The target is ribosomal RNA large subunit methyltransferase E from Archaea.

Target sequence: MVKRADLKGDRFYKSAKELGYRSRSAFKLLQINTKFGLIRAGDVVLDLGAAPGGWSQVAYGLVGDSGLVLSVDLQPMENIADIVILKRDIAKEQETLAAIKAVLNRKGHELVDAVISDLSPQLSGTRDYDQFRSSELSTSALNIASALLRNNGNFVAKIFQGAYYNEFYKCVKAKFRYTRAHSPAASRKGSAEMYVIGKGYLSG

Starting binder: PEKAVRDLIELSVDFLLELQEEGSREKIYNLLKNLMAFVAPMVPSQREFFEHVMERISPKLSEDDIRLLYEVFEEVMAQ

Co-folded model of the target and the binder:
Amino acid sequence: MVKRADLKGDRFYKSAKELGYRSRSAFKLLQINTKFGLIRAGDVVLDLGAAPGGWSQVAYGLVGDSGLVLSVDLQPMENIADIVILKRDIAKEQETLAAIKAVLNRKGHELVDAVISDLSPQLSGTRDYDQFRSSELSTSALNIASALLRNNGNFVAKIFQGAYYNEFYKCVKAKFRYTRAHSPAASRKGSAEMYVIGKGYLSG
Amino acid sequence: PEKAVRDLIELSVDFLLELQEEGSREKIYNLLKNLMAFVAPMVPSQREFFEHVMERISPKLSEDDIRLLYEVFEEVMAQ
């Protein structure tokens, strides 16, 4: 069981690697929210592509006891106390949207205050393909957000810089009062990832 | 485990320096509150974590700025 590093080492090693991943991810959202104020106490937050849970954990702390965090990912993630976890494929937009609406209605909500998304494709190593897949995930997140955000709700999504970035940015800009691009200091060196922030959703 | 904590310390130092230049006590409080909650299960002591941050950041700050960070930290930990 805990053979290589002894009993403590084996368990700690696995847990430490997960904490490393969640730590950098969590700090990205901490920094983004400190700068842009996307999530407030009492908010209902939808986290798309939530596994392994770093952004969900931060969002849970930000919304507090009166808020709600709904986390959606196809990959498993650890239970976090009062966070609702939904195992769904974000790319299957209609099915996922229906499942999200069902959970929200059971919790007494029709709309959300914020949608956050740190979705990343599994990297193939082929730059153009990875950029395309990133744009598909980001677009799916925006489509789901457009169906669920309340008027003046907020949005942030990851997208890889490249051929598809400008179109995605324009799509966000068309739907929000303010749109900004941001590259957090917590991003890994050499990463092409960017975050597009939309504040003030224009429901229509 | 040790690398994850060191990364958080470095990221915290860099961002706290930025917030100090802005002079935003409210943002510093909110960051420290959420950061302490996040690191709690990862470290034996939130205070020890903060002291490591202060060890790294103090040479870059005035005495008044150092005092402010400690005051804010104590407010966070009192709640």

All structures and binding effects described here were computed, and none was measured.

## Design 1: F38S

Replacing the binder's Phe38 with serine made computed binding drop sharply. From helix 2, the phenylalanine had rested against the target's Ala26 and Gln57, but with serine the binder could not be placed reliably. A small polar side chain probably could not cover the surface left by the ring.

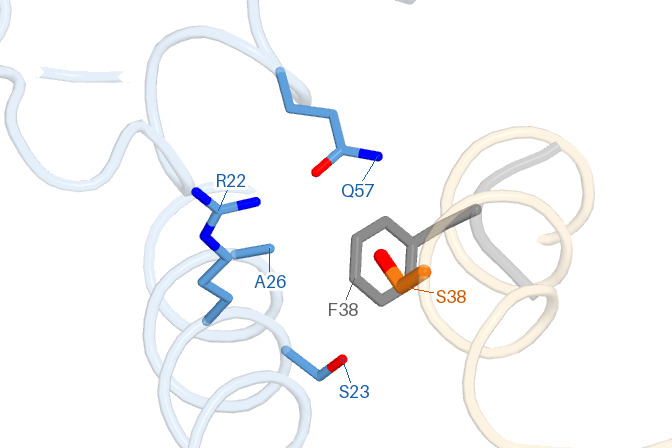
F38S beside target Arg22, Ser23, Ala26 and Gln57, with the old side chain gray, the new one orange and target residues blue. Here and below, any dashes link polar atoms that lie close in one sampled model; the text follows the consensus of the predictions, so the two can differ.

## Design 2: F15L

F15L, in helix 1, ranked far worse than the start, which remained the working design. Binder Phe15 had spanned target Phe27, Gln31, Thr34 and Lys35. Leucine kept the first two and added Leu30, but the binder shifted and its Glu18 lost a salt bridge to target Lys35. New contacts from binder Leu35 and Phe38 to target Phe27 apparently did not compensate.

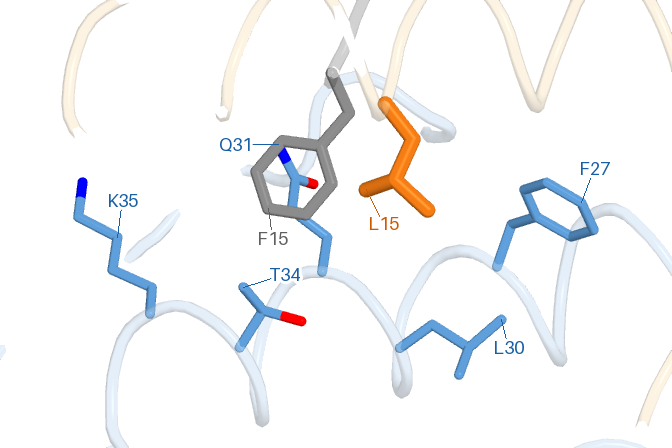
F15L with target Phe27, Leu30, Gln31, Thr34 and Lys35.

## Design 3: S12I+K27T

Predicted affinity was lower with S12I+K27T. In helix 1, isoleucine settled against target Phe27, which serine had only grazed. In helix 2, the shorter threonine gave up most of lysine's contact with target Thr34. The binder also moved, and the effects of the two replacements could not be separated.

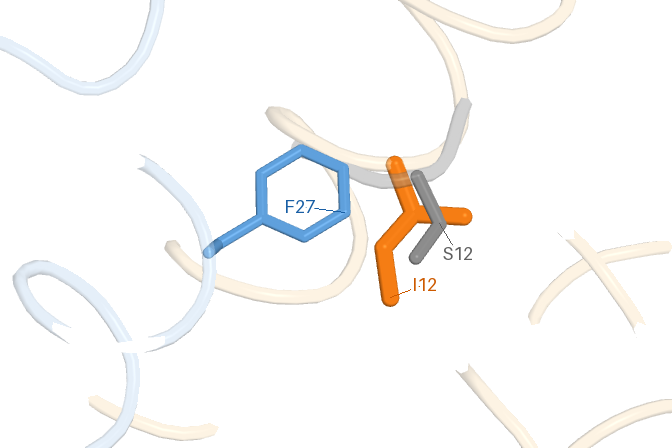
S12I near target Phe27, with the old binder laid onto the new pose.

## Design 4: A4Y

The helix 1 replacement A4Y was far inferior by the score. Both alanine and tyrosine lay against target Leu19. Elsewhere, binder Glu18 traded its salt bridge with target Lys35 for a hydrogen bond to target Gln31, and binder Phe15 lost that lysine too. Although binder Leu35 and Phe38 gained contact with target Phe27, the bulky tyrosine may have disturbed the fit along helix 1.

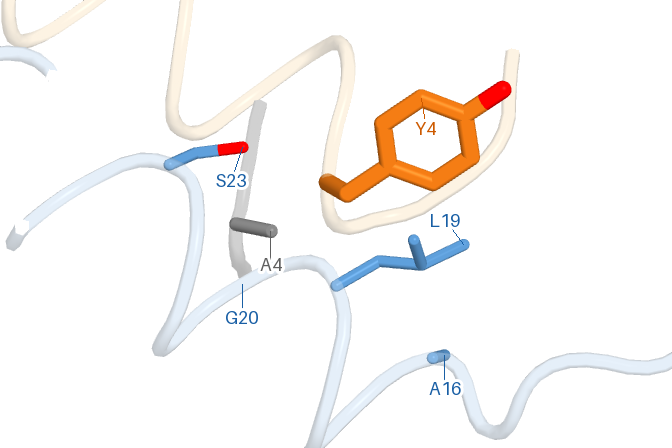
A4Y among target Ala16, Leu19, Gly20 and Ser23.

## Design 5: F38Y+M42S

Computed binding went down with F38Y+M42S, both in helix 2. Tyrosine retained target Ala26 and Gln57 and added Leu19, Leu30 and Val58, while serine still touched target Leu19 as methionine had. In the altered pose, binder Asn34 formed a hydrogen bond to target Thr34, and binder Pro44 and Phe49 met target Phe12. These extra contacts did not explain the decline.

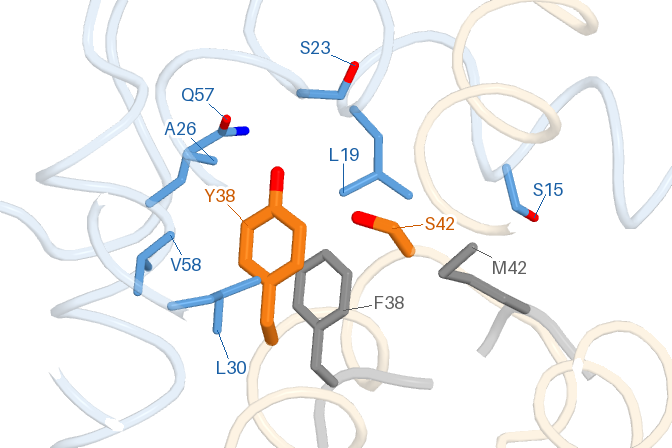
F38Y+M42S with target Ser15, Leu19, Ser23, Ala26, Leu30, Gln57 and Val58.

## Design 6: E18Y

E18Y was predicted to destabilize the complex greatly. The helix 1 glutamate had paired with the positive charge of target Lys35, which neutral tyrosine cannot do, and no dependable pose emerged. The missing charge, the added bulk or both could have been responsible.

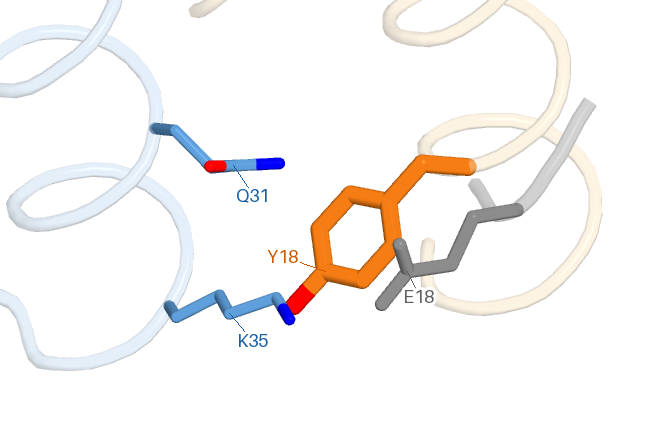
E18Y near target Gln31 and Lys35, with the variant laid onto the earlier design's pose.

## Design 7: A4L+F38M

The pair A4L+F38M ranked far below the working design. It enlarged the alanine facing target Leu19 and put a flexible chain in place of the ring against target Ala26 and Gln57. The binder's position became uncertain. This fitted a need for the ring at position 38, though the leucine could also have been at fault.

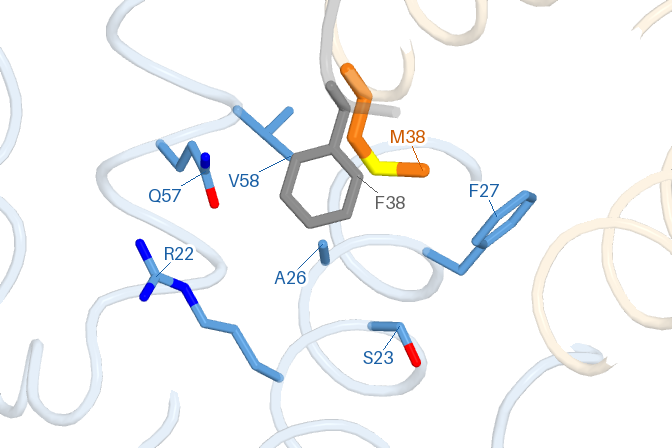
F38M with target Arg22, Ser23, Ala26, Phe27, Gln57 and Val58.

## Design 8: L31V

With L31V in helix 2, predicted affinity was much lower. Leucine had only brushed target Leu30, whereas valine leaned on target Thr34 in a shifted pose. Binder Ser12 and Leu35 gained target Phe27, but binder Phe15 exchanged target Lys35 for Leu30, and binder Glu18 lost its salt bridge. The leucine may have helped set the arrangement of the helices despite its faint contact.

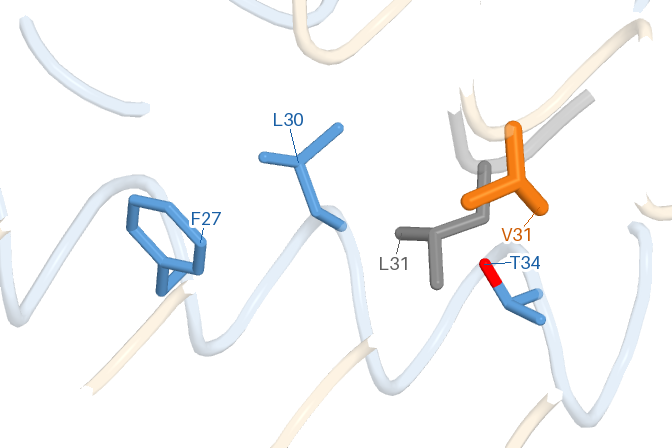
L31V beside target Phe27, Leu30 and Thr34.

## Design 9: D7R

D7R sent computed binding steeply down. Binder Asp7, in helix 1, had formed a salt bridge with target Arg24, and the arginine variant had no convincing placement. Reversing the charge probably turned an attraction into a repulsion.

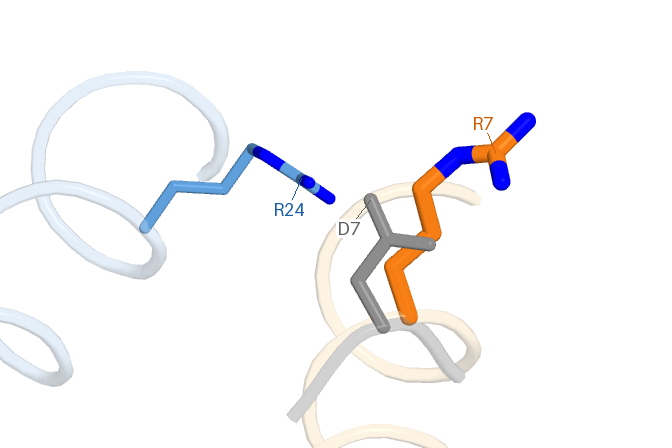
D7R near target Arg24, with the variant laid onto the earlier design's pose.

## Design 10: M36L

M36L ranked better than the start and became the working design. Neither side chain at this helix 2 position touched the target consistently, but the neighboring binder Leu35 gained contact with target Phe27. Leucine is less flexible than methionine and may have steadied the helix. The new contact alone was an incomplete explanation, since it had also appeared in designs that ranked far worse.

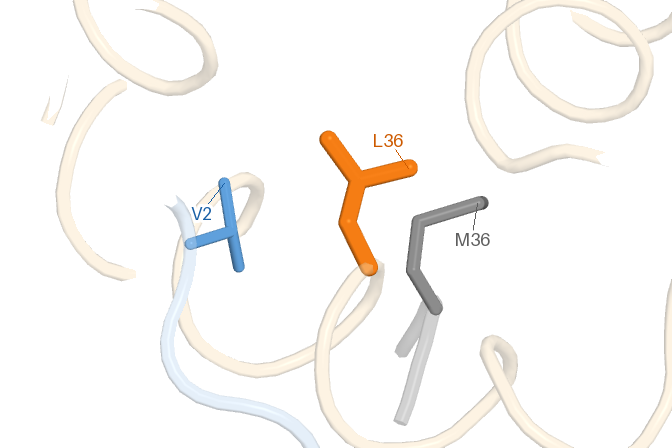
M36L with target Val2.

## Design 11: E2S+Q20I

Adding E2S+Q20I raised predicted affinity, and both replacements joined M36L in the working design. Position 2, in a loop, and position 20, in helix 1, had no lasting target contact before or after. Binder Met42 regained the contact with target Leu19 seen in the starting design. The benefit was presumably indirect, and neither replacement could be credited alone.

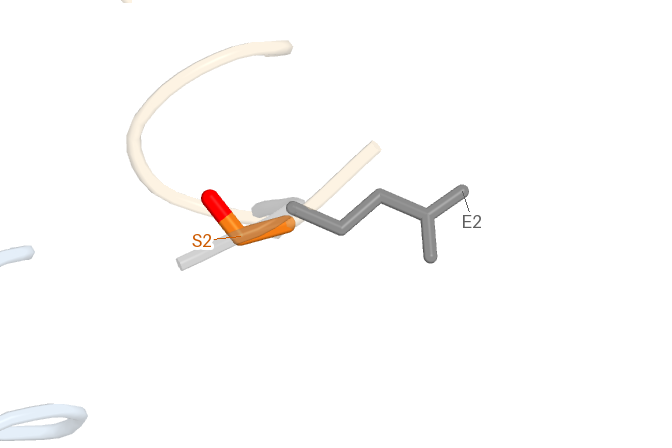
E2S, with no target residue close enough to be drawn.

## Design 12: L8G+S12D

L8G+S12D was far inferior to the new working design by the score. Glycine removed the contacts of binder Leu8 with target Ser23 and Phe27, while aspartate touched that phenylalanine and hydrogen bonded to target Gln31. The binder moved, bringing its Leu31 and Asn34 against target Leu30, but its Ala4, Asp7 and Phe15 lost their links to target Leu19, Arg24 and Phe27, respectively. Glycine may have both left a gap and loosened helix 1, though its effect was not isolated.

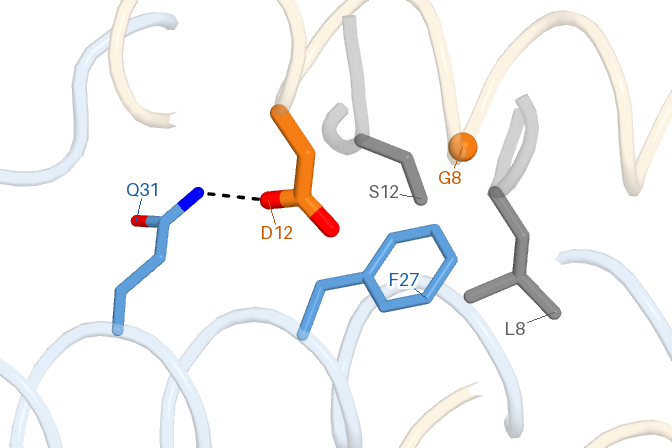
L8G+S12D near target Phe27 and Gln31, with the old binder laid onto the new pose.

## Design 13: K27Y

K27Y was predicted to destabilize the complex strongly. Tyrosine still met target Thr34, as lysine had, but the pose changed. Binder Phe15 lost target Thr34 and Lys35, and the salt bridge from binder Asp7 to target Arg24 broke. Accommodating the broad ring on helix 2 seemed to displace helix 1.

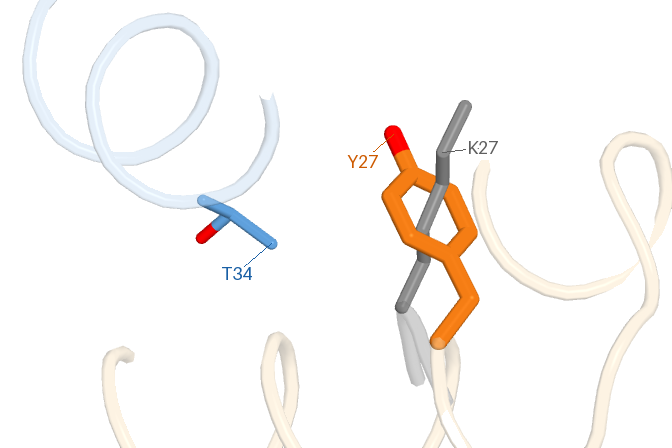
K27Y beside target Thr34, with the old binder laid onto the new pose.

## Design 14: S12Y+L31S

Computed binding fell a long way with S12Y+L31S. In the working design, binder Ser12 and Leu31 only skimmed target Phe27 and Thr34, respectively, yet replacing them left no trustworthy pose. Crowding by tyrosine was one possibility, and loss of the leucine's structural support, also suggested by L31V, was another.

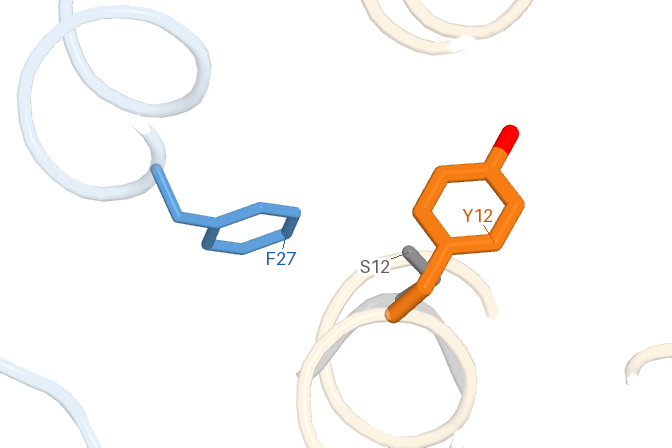
S12Y near target Phe27, with the variant laid onto the earlier design's pose.

## Design 15: E18W+F38Y

E18W+F38Y ranked far worse, leaving the working design unchanged. Tryptophan removed the charge that paired with target Lys35, and tyrosine added a hydroxyl to a ring seated among target Ser23, Ala26, Gln57 and Val58. The binder could not be positioned with confidence. The result echoed E18Y, but F38Y was never tested alone, so its share remained unclear.

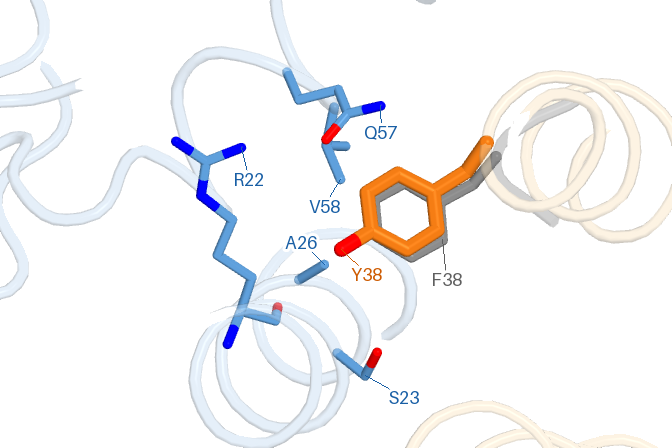
F38Y with target Arg22, Ser23, Ala26, Gln57 and Val58.

## What the predictions favor

The best overall was design 11, carrying E2S+Q20I+M36L. It ranked far better than the start and had a confidently predicted interface.

Final binder: PSKAVRDLIELSVDFLLELIEEGSREKIYNLLKNLLAFVAPMVPSQREFFEHVMERISPKLSEDDIRLLYEVFEEVMAQ

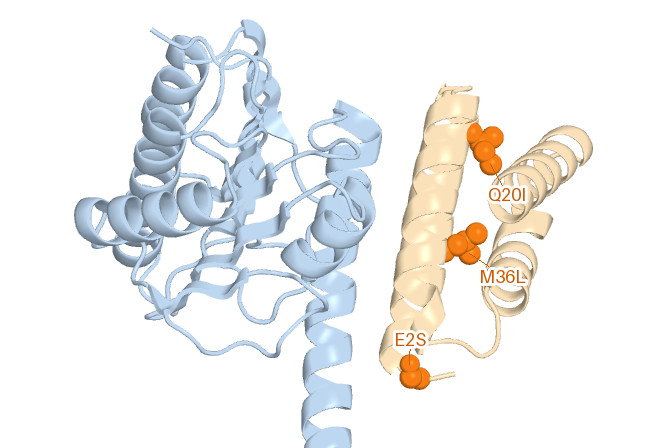
The final complex, with the target pale blue, the binder pale orange and the side chains that differ from the start as orange spheres.

On binder helix 1, the predictions favor a nonpolar strip flanked by two acids. A small Ala4 meets target Leu19, binder Leu8 and Leu11 cover target Phe27, and the ring of binder Phe15 spans target Phe27, Gln31, Thr34 and Lys35. Binder Asp7 and Glu18 supply negative charges for target Arg24 and Lys35.

On helix 2, they favor phenylalanine at position 38, against target Ser23, Ala26, Gln57 and Val58. Nonpolar support comes from binder Leu35 on target Phe27 and Leu30, and from binder Met42 on target Leu19. The binder's long, slender Lys27 reaches target Thr34, and its Asn34 touches target Leu62.

The predictions argue against removing either acid, shrinking binder Phe15, Leu31 or Phe38, or placing a bulky ring at binder position 4 or 27. Extra contacts alone were a poor guide. The replacements that raised computed binding all lay at positions without steady target contact, leaving the side chains of the interface in place.